The target is the bacterial tRNA threonylcarbamoyladenosine biosynthesis protein TsaE.

Target sequence: MSGAAQPTRSRRLVSPSPEETHRLGVKLGQLLQPGDFVGLVGDLGAGKTHLVRGVAEGAGVAQSEVASPTFAIVYPYEGRIPLYHADLYRLTDYDELYATGFLDLVGGDHAMLVEWLDRIPQAAPRDFLRVTLRHAGEDARSLDVEAFGARPAALLEAWLG

Starting minibinder sequence: SKRDKYFDPKQFKKESKLARKMFKNFLRRNPGEKGDKKSLKKFLKIVFKNEEFQEIILEELLK

The two are predicted to dock like this:
Amino acid sequence: MSGAAQPTRSRRLVSPSPEETHRLGVKLGQLLQPGDFVGLVGDLGAGKTHLVRGVAEGAGVAQSEVASPTFAIVYPYEGRIPLYHADLYRLTDYDELYATGFLDLVGGDHAMLVEWLDRIPQAAPRDFLRVTLRHAGEDARSLDVEAFGARPAALLEAWLG
Amino acid sequence: SKRDKYFDPKQFKKESKLARKMFKNFLRRNPGEKGDKKSLKKFLKIVFKNEEFQEIILEELLK
Repeated sequence: MSGAAQPTRSRRLVSPSPEETHRLGVKLGQLLQPGDFVGLVGDLGAGKTHLVRGVAEGAGVAQSEVASPTFAIVYPYEGRIPLYHADLYRLTDYDELYATGFLDLVGGDHAMLVEWLDRIPQAAPRDFLRVTLRHAGEDARSLDVEAFGARPAALLEAWLG
Repeated sequence: SKRDKYFDPKQFKKESKLARKMFKNFLRRNPGEKGDKKSLKKFLKIVFKNEEFQEIILEELLK
């Protein structure tokens, strides 16, 4: 992932609360299709957990089964479609990710939701959606959403209009 | 069982299935690895944070 690459489409919005961040996640989860890759970027406390829980809910995963993948770098959910939830925080570099076999999961018959994508940007495929969450006040978060490729752009349009 | 403490049985089965798939990918990506217990332990240390869970899933994958 290069700073020089231009997204096919982008949006910026503000979520005023954790509840709204969750609701945005639910809408996204309802729209996910096999092959979709959503990368999440943001510091600790930036709201990624609320968005992830929303996405899993929207995809039909029971909330009791949703967790940060603290036990594994990749965690499988079964919802309306198969969904892999990955967290790259504790991987050190691309070589370690490559060795895990993670890259062979990309582009399969499942959706992928990947936290801490900025740790190893090369984890992302050519076509993907990137969501960057930042603090924007006490409970508010800004979301910068960038779509790279035709399908991610269509997903962004359906999600945020 | 110990895995029930950490995961419901259905979720553990799903995790184990994914781990087997990823281990095959790990071996493909690391041609010096023999695919033995040592290789499996190395893989599990990379993929799983919890050391107790590493041992639980190791026993499952060796079956």

Nothing here has been measured, and all structures and effects on binding are a model's predictions.

Q: The binder's F7 sits in a loop and rests against target Y75. Is F7V likely to hurt the interaction?

A: No, predicted binding stays about the same, and the starting design remains the incumbent, the best design so far. V7 makes no lasting target contact, and the salt bridge between binder K14 and target E78 also disappears. Neither contact seems essential.

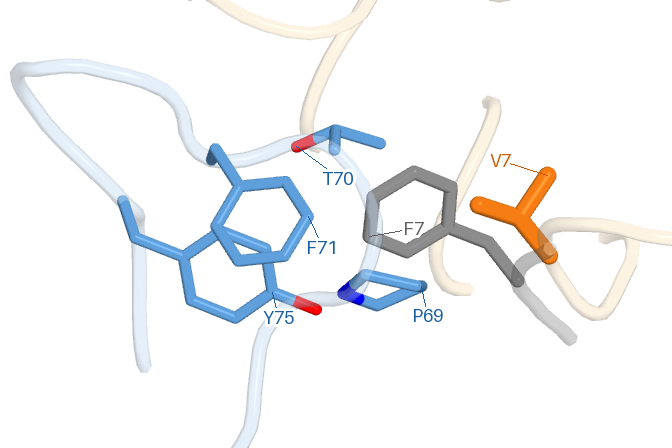
F7V near target F71 and Y75, with the old side chain in gray, the new one in orange and target residues in blue. These views use one predicted model apiece and draw its polar contacts as dashes; the text goes by what most predictions agree on, which may be fewer bonds.

Q: In helix 2, binder Q11 lies against target Y75 and hydrogen-bonds to the backbone of P76. In helix 3, binder F43 only grazes target T100. What is the verdict on Q11F+F43Y?

A: Detrimental, by prediction, so the incumbent stays. The model cannot place this variant reliably. Phenylalanine lacks glutamine's hydrogen-bonding amide, and tyrosine adds a hydroxyl where a nonpolar ring may be preferred, but this pair cannot show which change matters.

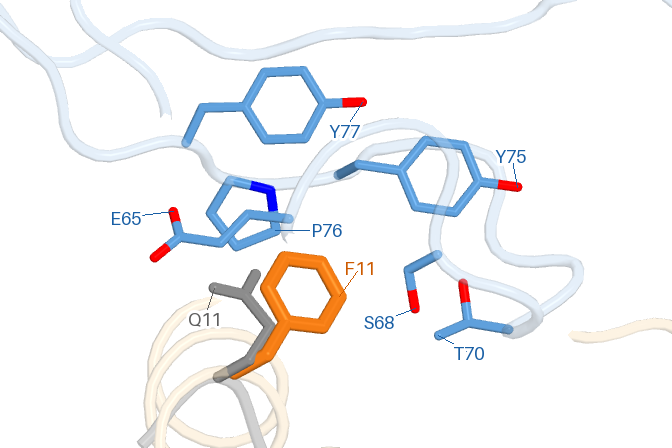
Q11F, with target E65, Y75, P76 and Y77 among the surrounding residues.

Q: Binder R29, in helix 2, leans on target Y98 and forms a salt bridge with D104, while the binder's loop residue N50 just brushes target F71. Does R29F+N50F do anything to binding?

A: Yes, it is predicted to weaken it, and neither replacement is kept. No trustworthy bound arrangement emerges. Phenylalanine cannot pair with the charge of target D104, which is a plausible cost, though N50F could also be responsible.

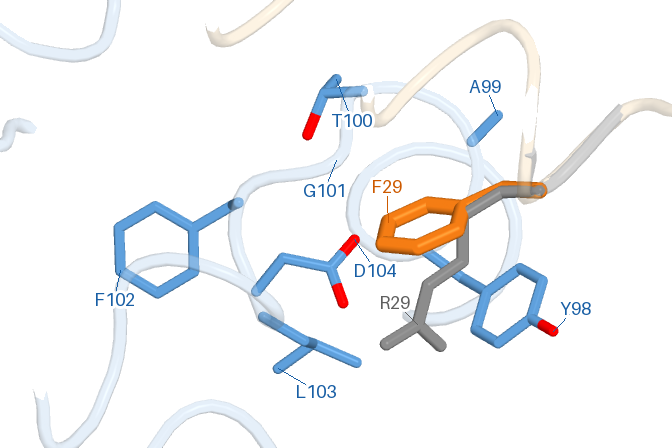
R29F near target Y98 and D104, with the variant laid onto the earlier design's pose.

Q: Binder N25, in helix 2, sits against target G101 and D104, and the backbone of binder I46, in helix 3, hydrogen-bonds to target R90. Following N25K+I46W, how does the binder compare with the incumbent?

A: It is predicted to bind far worse and is set aside. Its position on the target is too uncertain for contacts to be read. Both new side chains are larger and might crowd the interface, but their effects cannot be separated.

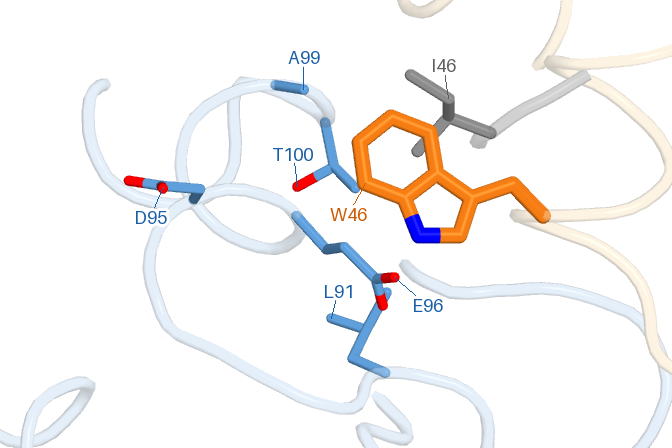
I46W beside target L91, E96, A99 and T100.

Q: Binder I46 engages the target through its backbone hydrogen bond to R90. What is the expected outcome of I46L alone?

A: Probably improved binding, and this variant becomes the incumbent. L46 keeps the bond and also nestles against target A99. Binder V47 gains contact with target T100 as binder M22 loses it, and binder K14 loses its salt bridge to target E78. Leucine is the same size as isoleucine but branches farther from the backbone, which may suit both the helix and the small nonpolar surface of target A99.

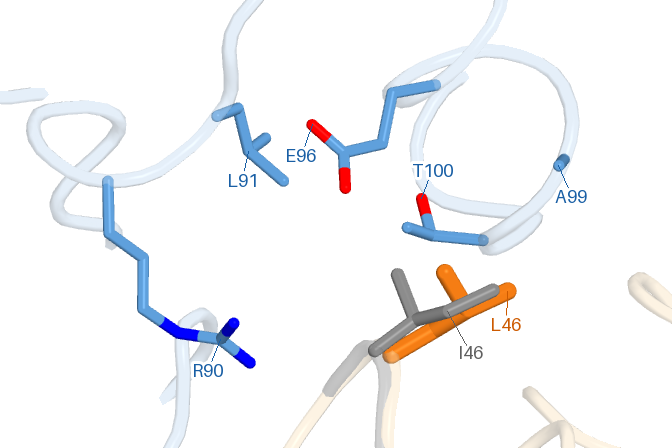
I46L with target R90, A99 and T100 nearby.

Q: Binder V47, in helix 3, shares a backbone-to-backbone hydrogen bond with target I73 and presses against both I73 and T100. Is V47D likely to hurt the interaction?

A: Yes, the predicted loss is large, and valine stays. The model finds no convincing way to dock the variant. Aspartate would bring a negative charge against a largely nonpolar patch, and the cost of stripping away its water probably disrupts the close backbone pairing.

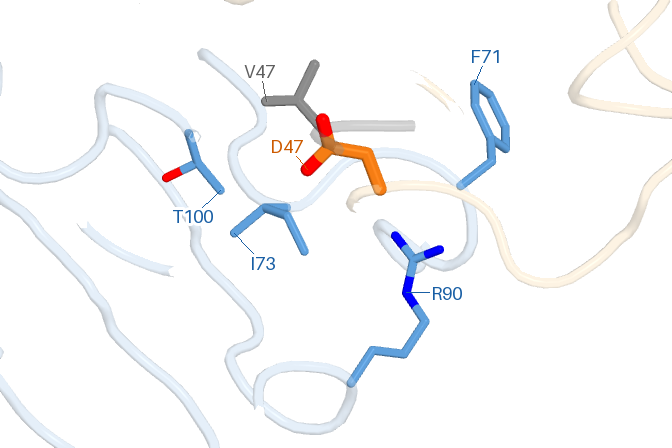
V47D among target F71, I73, R90 and T100.

Q: In helix 2, binder L18 fits among target V74, P76, Y84 and L105, while binder F26 only skims target A99, T100 and G101. What is the verdict on L18F+F26I?

A: Strongly detrimental in the model, so the incumbent is unchanged. The bound geometry is uncertain. A rigid ring may be too big for the hydrophobic hollow that holds L18, or losing F26 may disturb the binder's own core. Neither replacement is tested alone.

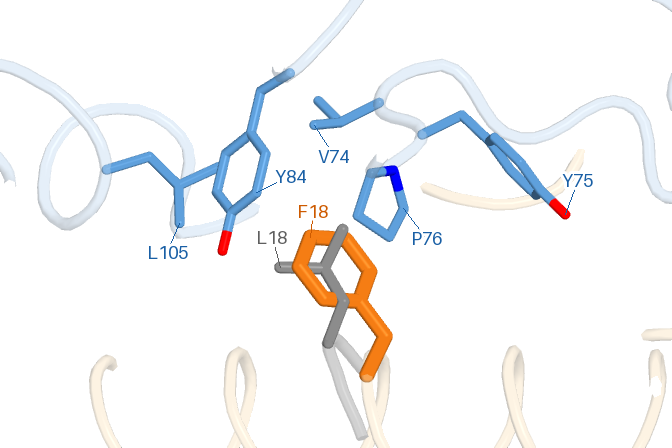
L18F surrounded by target V74, P76, Y84 and L105.

Q: The binder's loop residue K49 pairs its backbone with that of target F71 and lies along F71 and R90. Does K49G affect binding at all?

A: Yes, it is predicted to strengthen it, and K49G joins I46L in the incumbent. G49 makes backbone hydrogen bonds with both target T70 and F71. Binder M22 regains target T100 and binder L46 reaches target E96, while binder N50 loses its contact with target F71. Glycine's flexibility probably lets the loop align better with the target backbone, and removing a positive charge beside target R90 may help too.

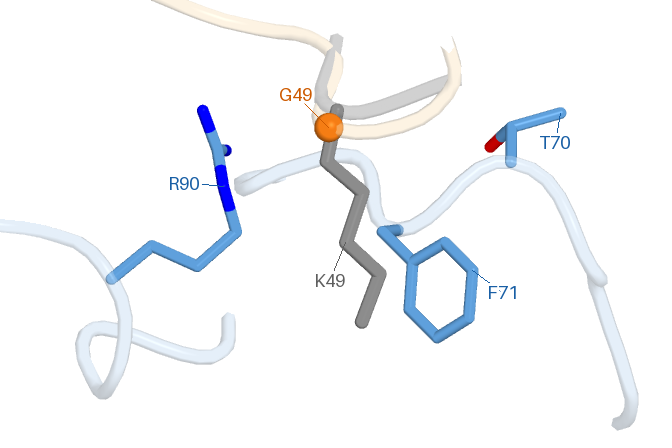
K49G next to target T70, F71 and R90.

Q: In this incumbent, the binder's loop residue F7 rests on target T70. Following F7W, how does the binder compare?

A: It is predicted to bind comparably, so F7 is retained. W7 touches the same target T70. The larger ring finds no additional partner, which may be why its extra surface brings nothing.

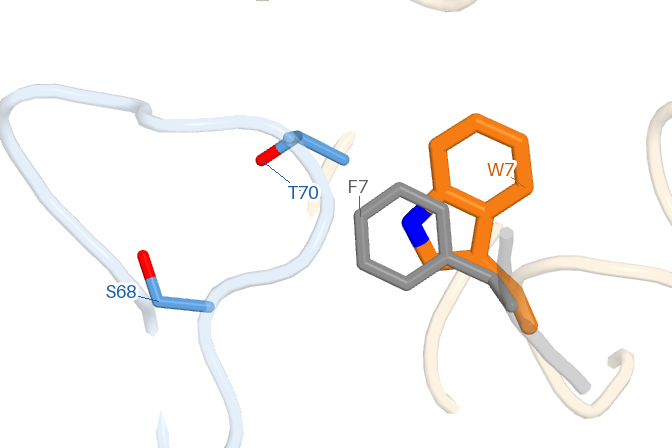
F7W near target S68 and T70.

Q: Binder K14, in helix 2, now forms a salt bridge with target E65 and lies against E78. What is the expected outcome of K14L?

A: Binding is expected to improve, and K14L is carried forward with I46L and K49G. L14 gives up the salt bridge, keeps contact with target E78 and adds P76. An exposed charge pair is often worth little in water, so covering the nonpolar proline ring may be the better trade.

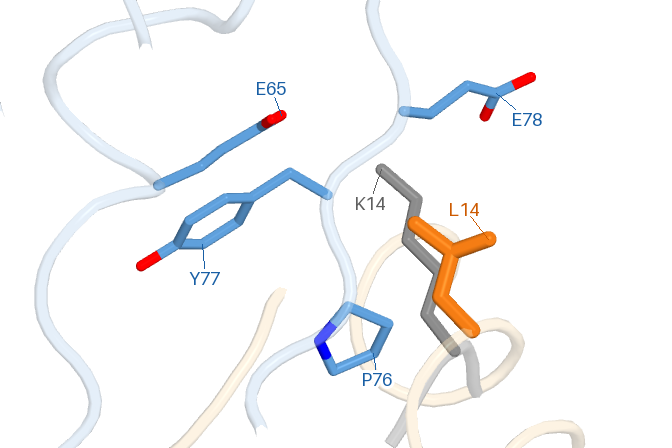
K14L facing target E65, P76, Y77 and E78.

Q: Binder I56, in helix 4, has no persistent contact with the target. Is I56L likely to do any harm?

A: No, the modelled interaction is about the same, and the incumbent stands. L56 does not engage the target either. A conservative swap away from the interface presumably leaves both fold and fit alone.

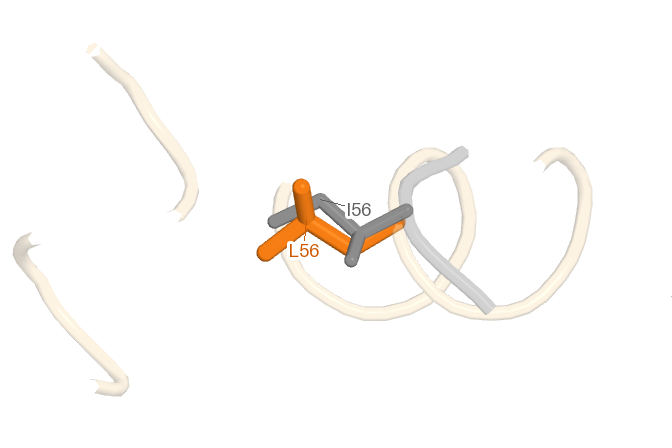
I56L, with no target residue close enough to be drawn.

Q: The binder's loop residue N30 touches target A99 and hydrogen-bonds to its backbone. What is the verdict on N30Y?

A: Detrimental to predicted binding, so asparagine stays. Y30 still touches target A99, but the hydrogen bond is gone. Binder R29 gains one to the backbone of target Y98, apparently without making up the difference. The short amide seems to have a reach that tyrosine's distant hydroxyl cannot reproduce.

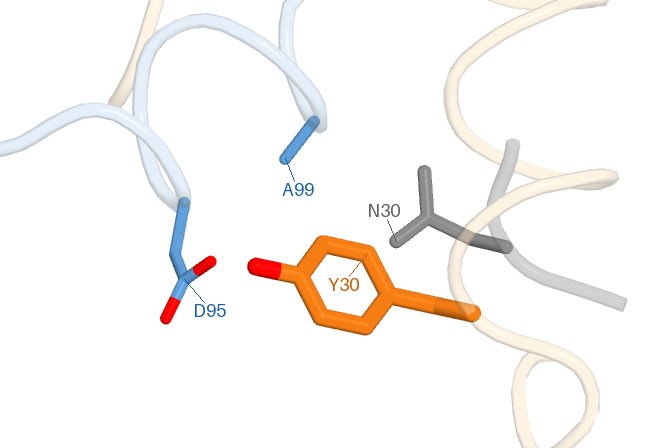
N30Y beside target D95 and A99.

Q: Binder V47 still pairs with the backbone of target I73 and nestles against I73 and T100. Does V47L do anything to binding?

A: Not really. It is neutral in the model and is not adopted. L47 keeps the backbone pairing and gains a backbone hydrogen bond to target R90, but loses valine's packing contacts. Taken with V47D, this suggests that the site tolerates a different nonpolar shape much better than a negative charge.

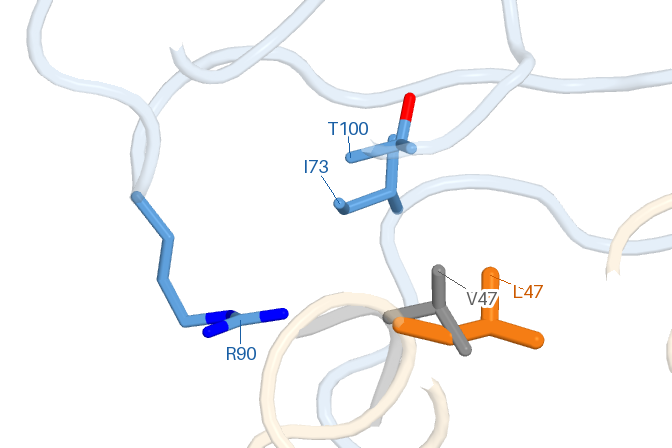
V47L with target I73, R90 and T100.

Q: Binder F53, in helix 4, leans on target T70. Following F53Y, how does the binder compare with the incumbent?

A: Its computed binding is comparable, and the incumbent is kept. Y53 meets target T70 as phenylalanine does. The added hydroxyl makes no hydrogen bond to the target, which probably accounts for the lack of change.

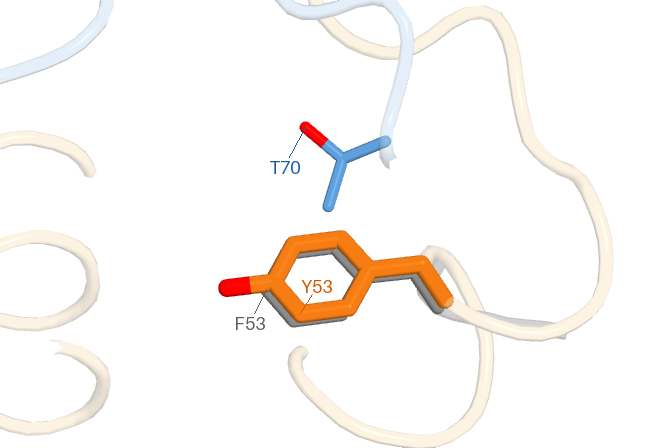
F53Y next to target T70.

Q: Binder F43, in helix 3, makes only glancing contact with target T100. What is the expected outcome of F43R?

A: Greatly diminished binding is predicted, and F43 stays. R43 hydrogen-bonds to the backbone of target A99, binder K10 gains a salt bridge with target E65, and binder M22 reaches target G101. However, binder N25 loses its hydrogen bond and packing with target G101, and binder Y6 leaves target P69.

These exchanges do not readily explain so large a drop. F43 may support the binder's own hydrophobic core, where a charge would be costly. That reading also fits the poorer prediction for Q11F+F43Y.

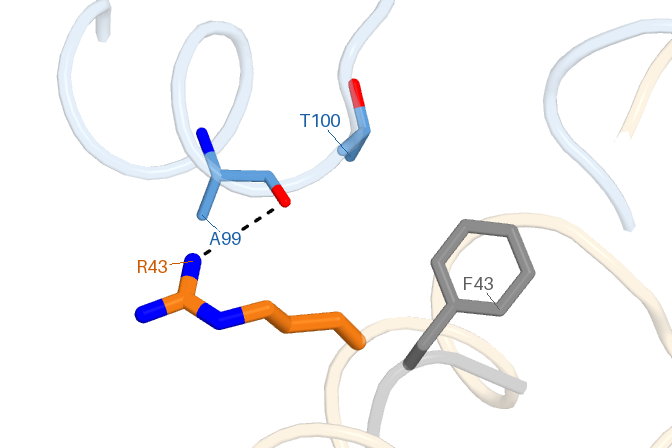
F43R near target A99 and T100.

Q: The binder's loop residue F7 has no stable target partner in the current incumbent. Is F7H likely to hurt the interaction?

A: No, predicted binding is about level, and nothing is carried forward. H7 has no stable partner either. With valine, tryptophan and histidine all tolerated, the identity of this side chain seems to matter little.

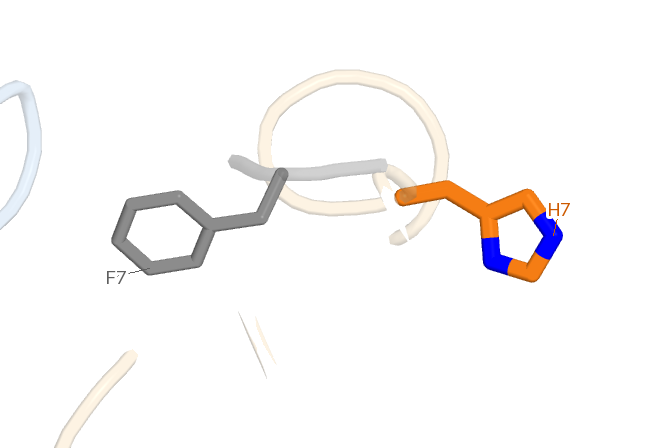
F7H, with the old binder laid onto the new pose and no target residue near enough to be drawn.

Q: Binder Q11, in helix 2, hydrogen-bonds to the backbone of target P76. What is the verdict on Q11Y?

A: Neutral, by prediction, so glutamine remains. Y11 loses the hydrogen bond but lies against target S68, P76 and Y77, which may be an even exchange. Since an aromatic ring fits here, F43Y becomes the likelier problem in Q11F+F43Y, though that is unproven.

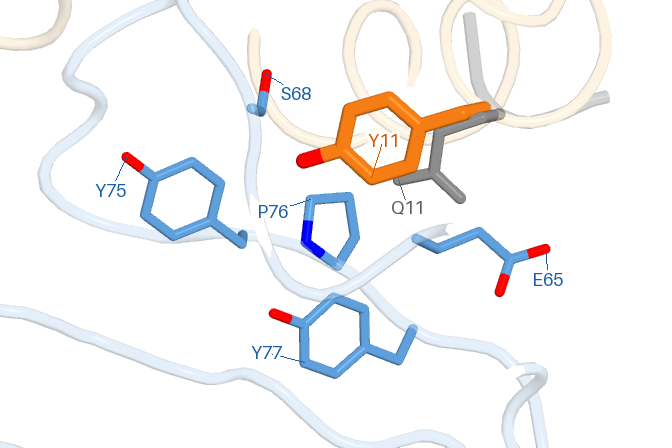
Q11Y alongside target S68, P76 and Y77.

Q: Binder E15, also in helix 2, rests against target P76. Does E15D change binding at all?

A: Not appreciably in the model, and the incumbent holds. The shorter D15 keeps the negative charge but scarcely reaches target P76, suggesting that this contact contributes little.

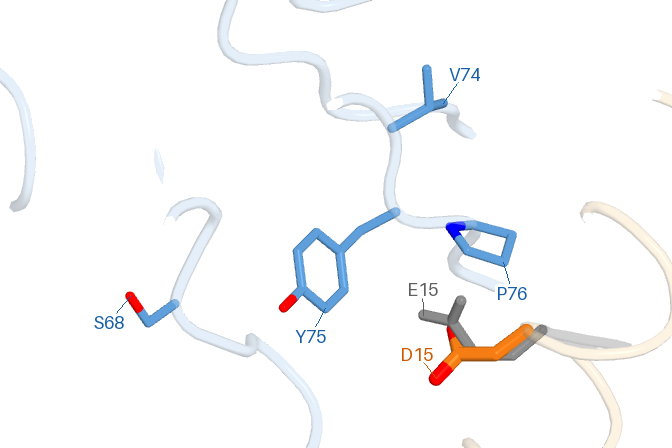
E15D near target V74, Y75 and P76.

Q: The binder's loop residue D8 sits close to target E65, which is also negative, and binder F53, in helix 4, touches target T70. Following D8T+F53V, how does the binder compare with the incumbent?

A: It is predicted to bind better and becomes the incumbent. T8 touches target E65 and hydrogen-bonds to it, while V53 meets target F71. Binder Y6 and F7 also gather on target F71, and binder K10 contacts target E65. In exchange, binder Y6 leaves target P69, and binder Q11 and E15 lose their contacts with target P76. Turning charge repulsion into a hydrogen bond could explain the gain, as could the nonpolar cluster around target F71, so neither replacement can be credited alone.

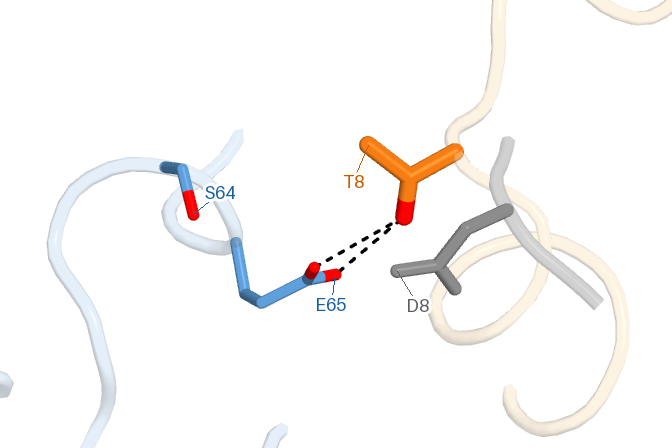
D8T beside target S64 and E65.

Q: Which design ranks best overall?

A: The one carrying D8T+K14L+I46L+K49G+F53V. It is predicted to bind far better than the start, and its interface is modelled with confidence.

Final sequence: SKRDKYFTPKQFKLESKLARKMFKNFLRRNPGEKGDKKSLKKFLKLVFGNEEVQEIILEELLK

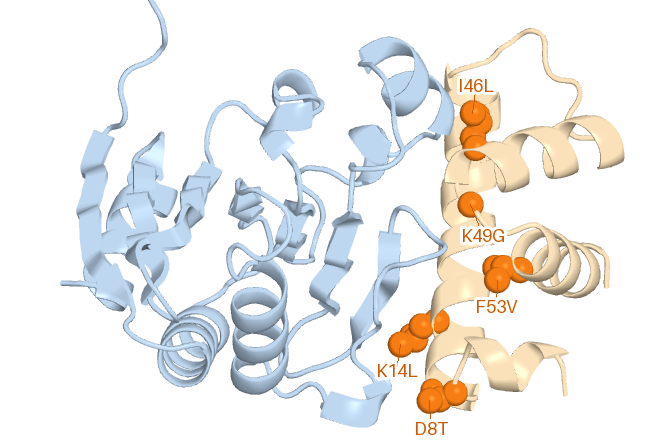
The whole final complex, with the target in pale blue, the binder in pale orange and the side chains that differ from the start as orange spheres.

Q: What does this target want from a binder?

A: The predictions favor a nonpolar face on binder helix 2. Binder L14 covers target P76, Y77 and E78, binder L18 sits among target V74, P76, Y84 and L105, and binder M22 meets target V74, T100 and L105. Polar residues border that face, with binder N25 and N30 bonding to the backbones of target G101 and A99, and binder R29 pairing with target D104.

They also favor a close backbone approach to target F71, I73 and R90, supported by leucine at binder position 46, valine or leucine at 47 and glycine at 49. Threonine at binder position 8, beside target E65, and valine at 53, against target F71, are favored as a pair. Binder positions 7, 11, 15 and 56 tolerate the single replacements tried.

The predictions argue most clearly against aspartate at binder position 47 and arginine at 43, and also against trading the amide at 30 for a tyrosine ring. Bulkier residues at 18, 25 and 46 and loss of the charge at 29 deserve caution, though that evidence comes only from paired replacements. A residue that hardly meets the target, such as binder F43, may still be needed to hold the binding face in shape.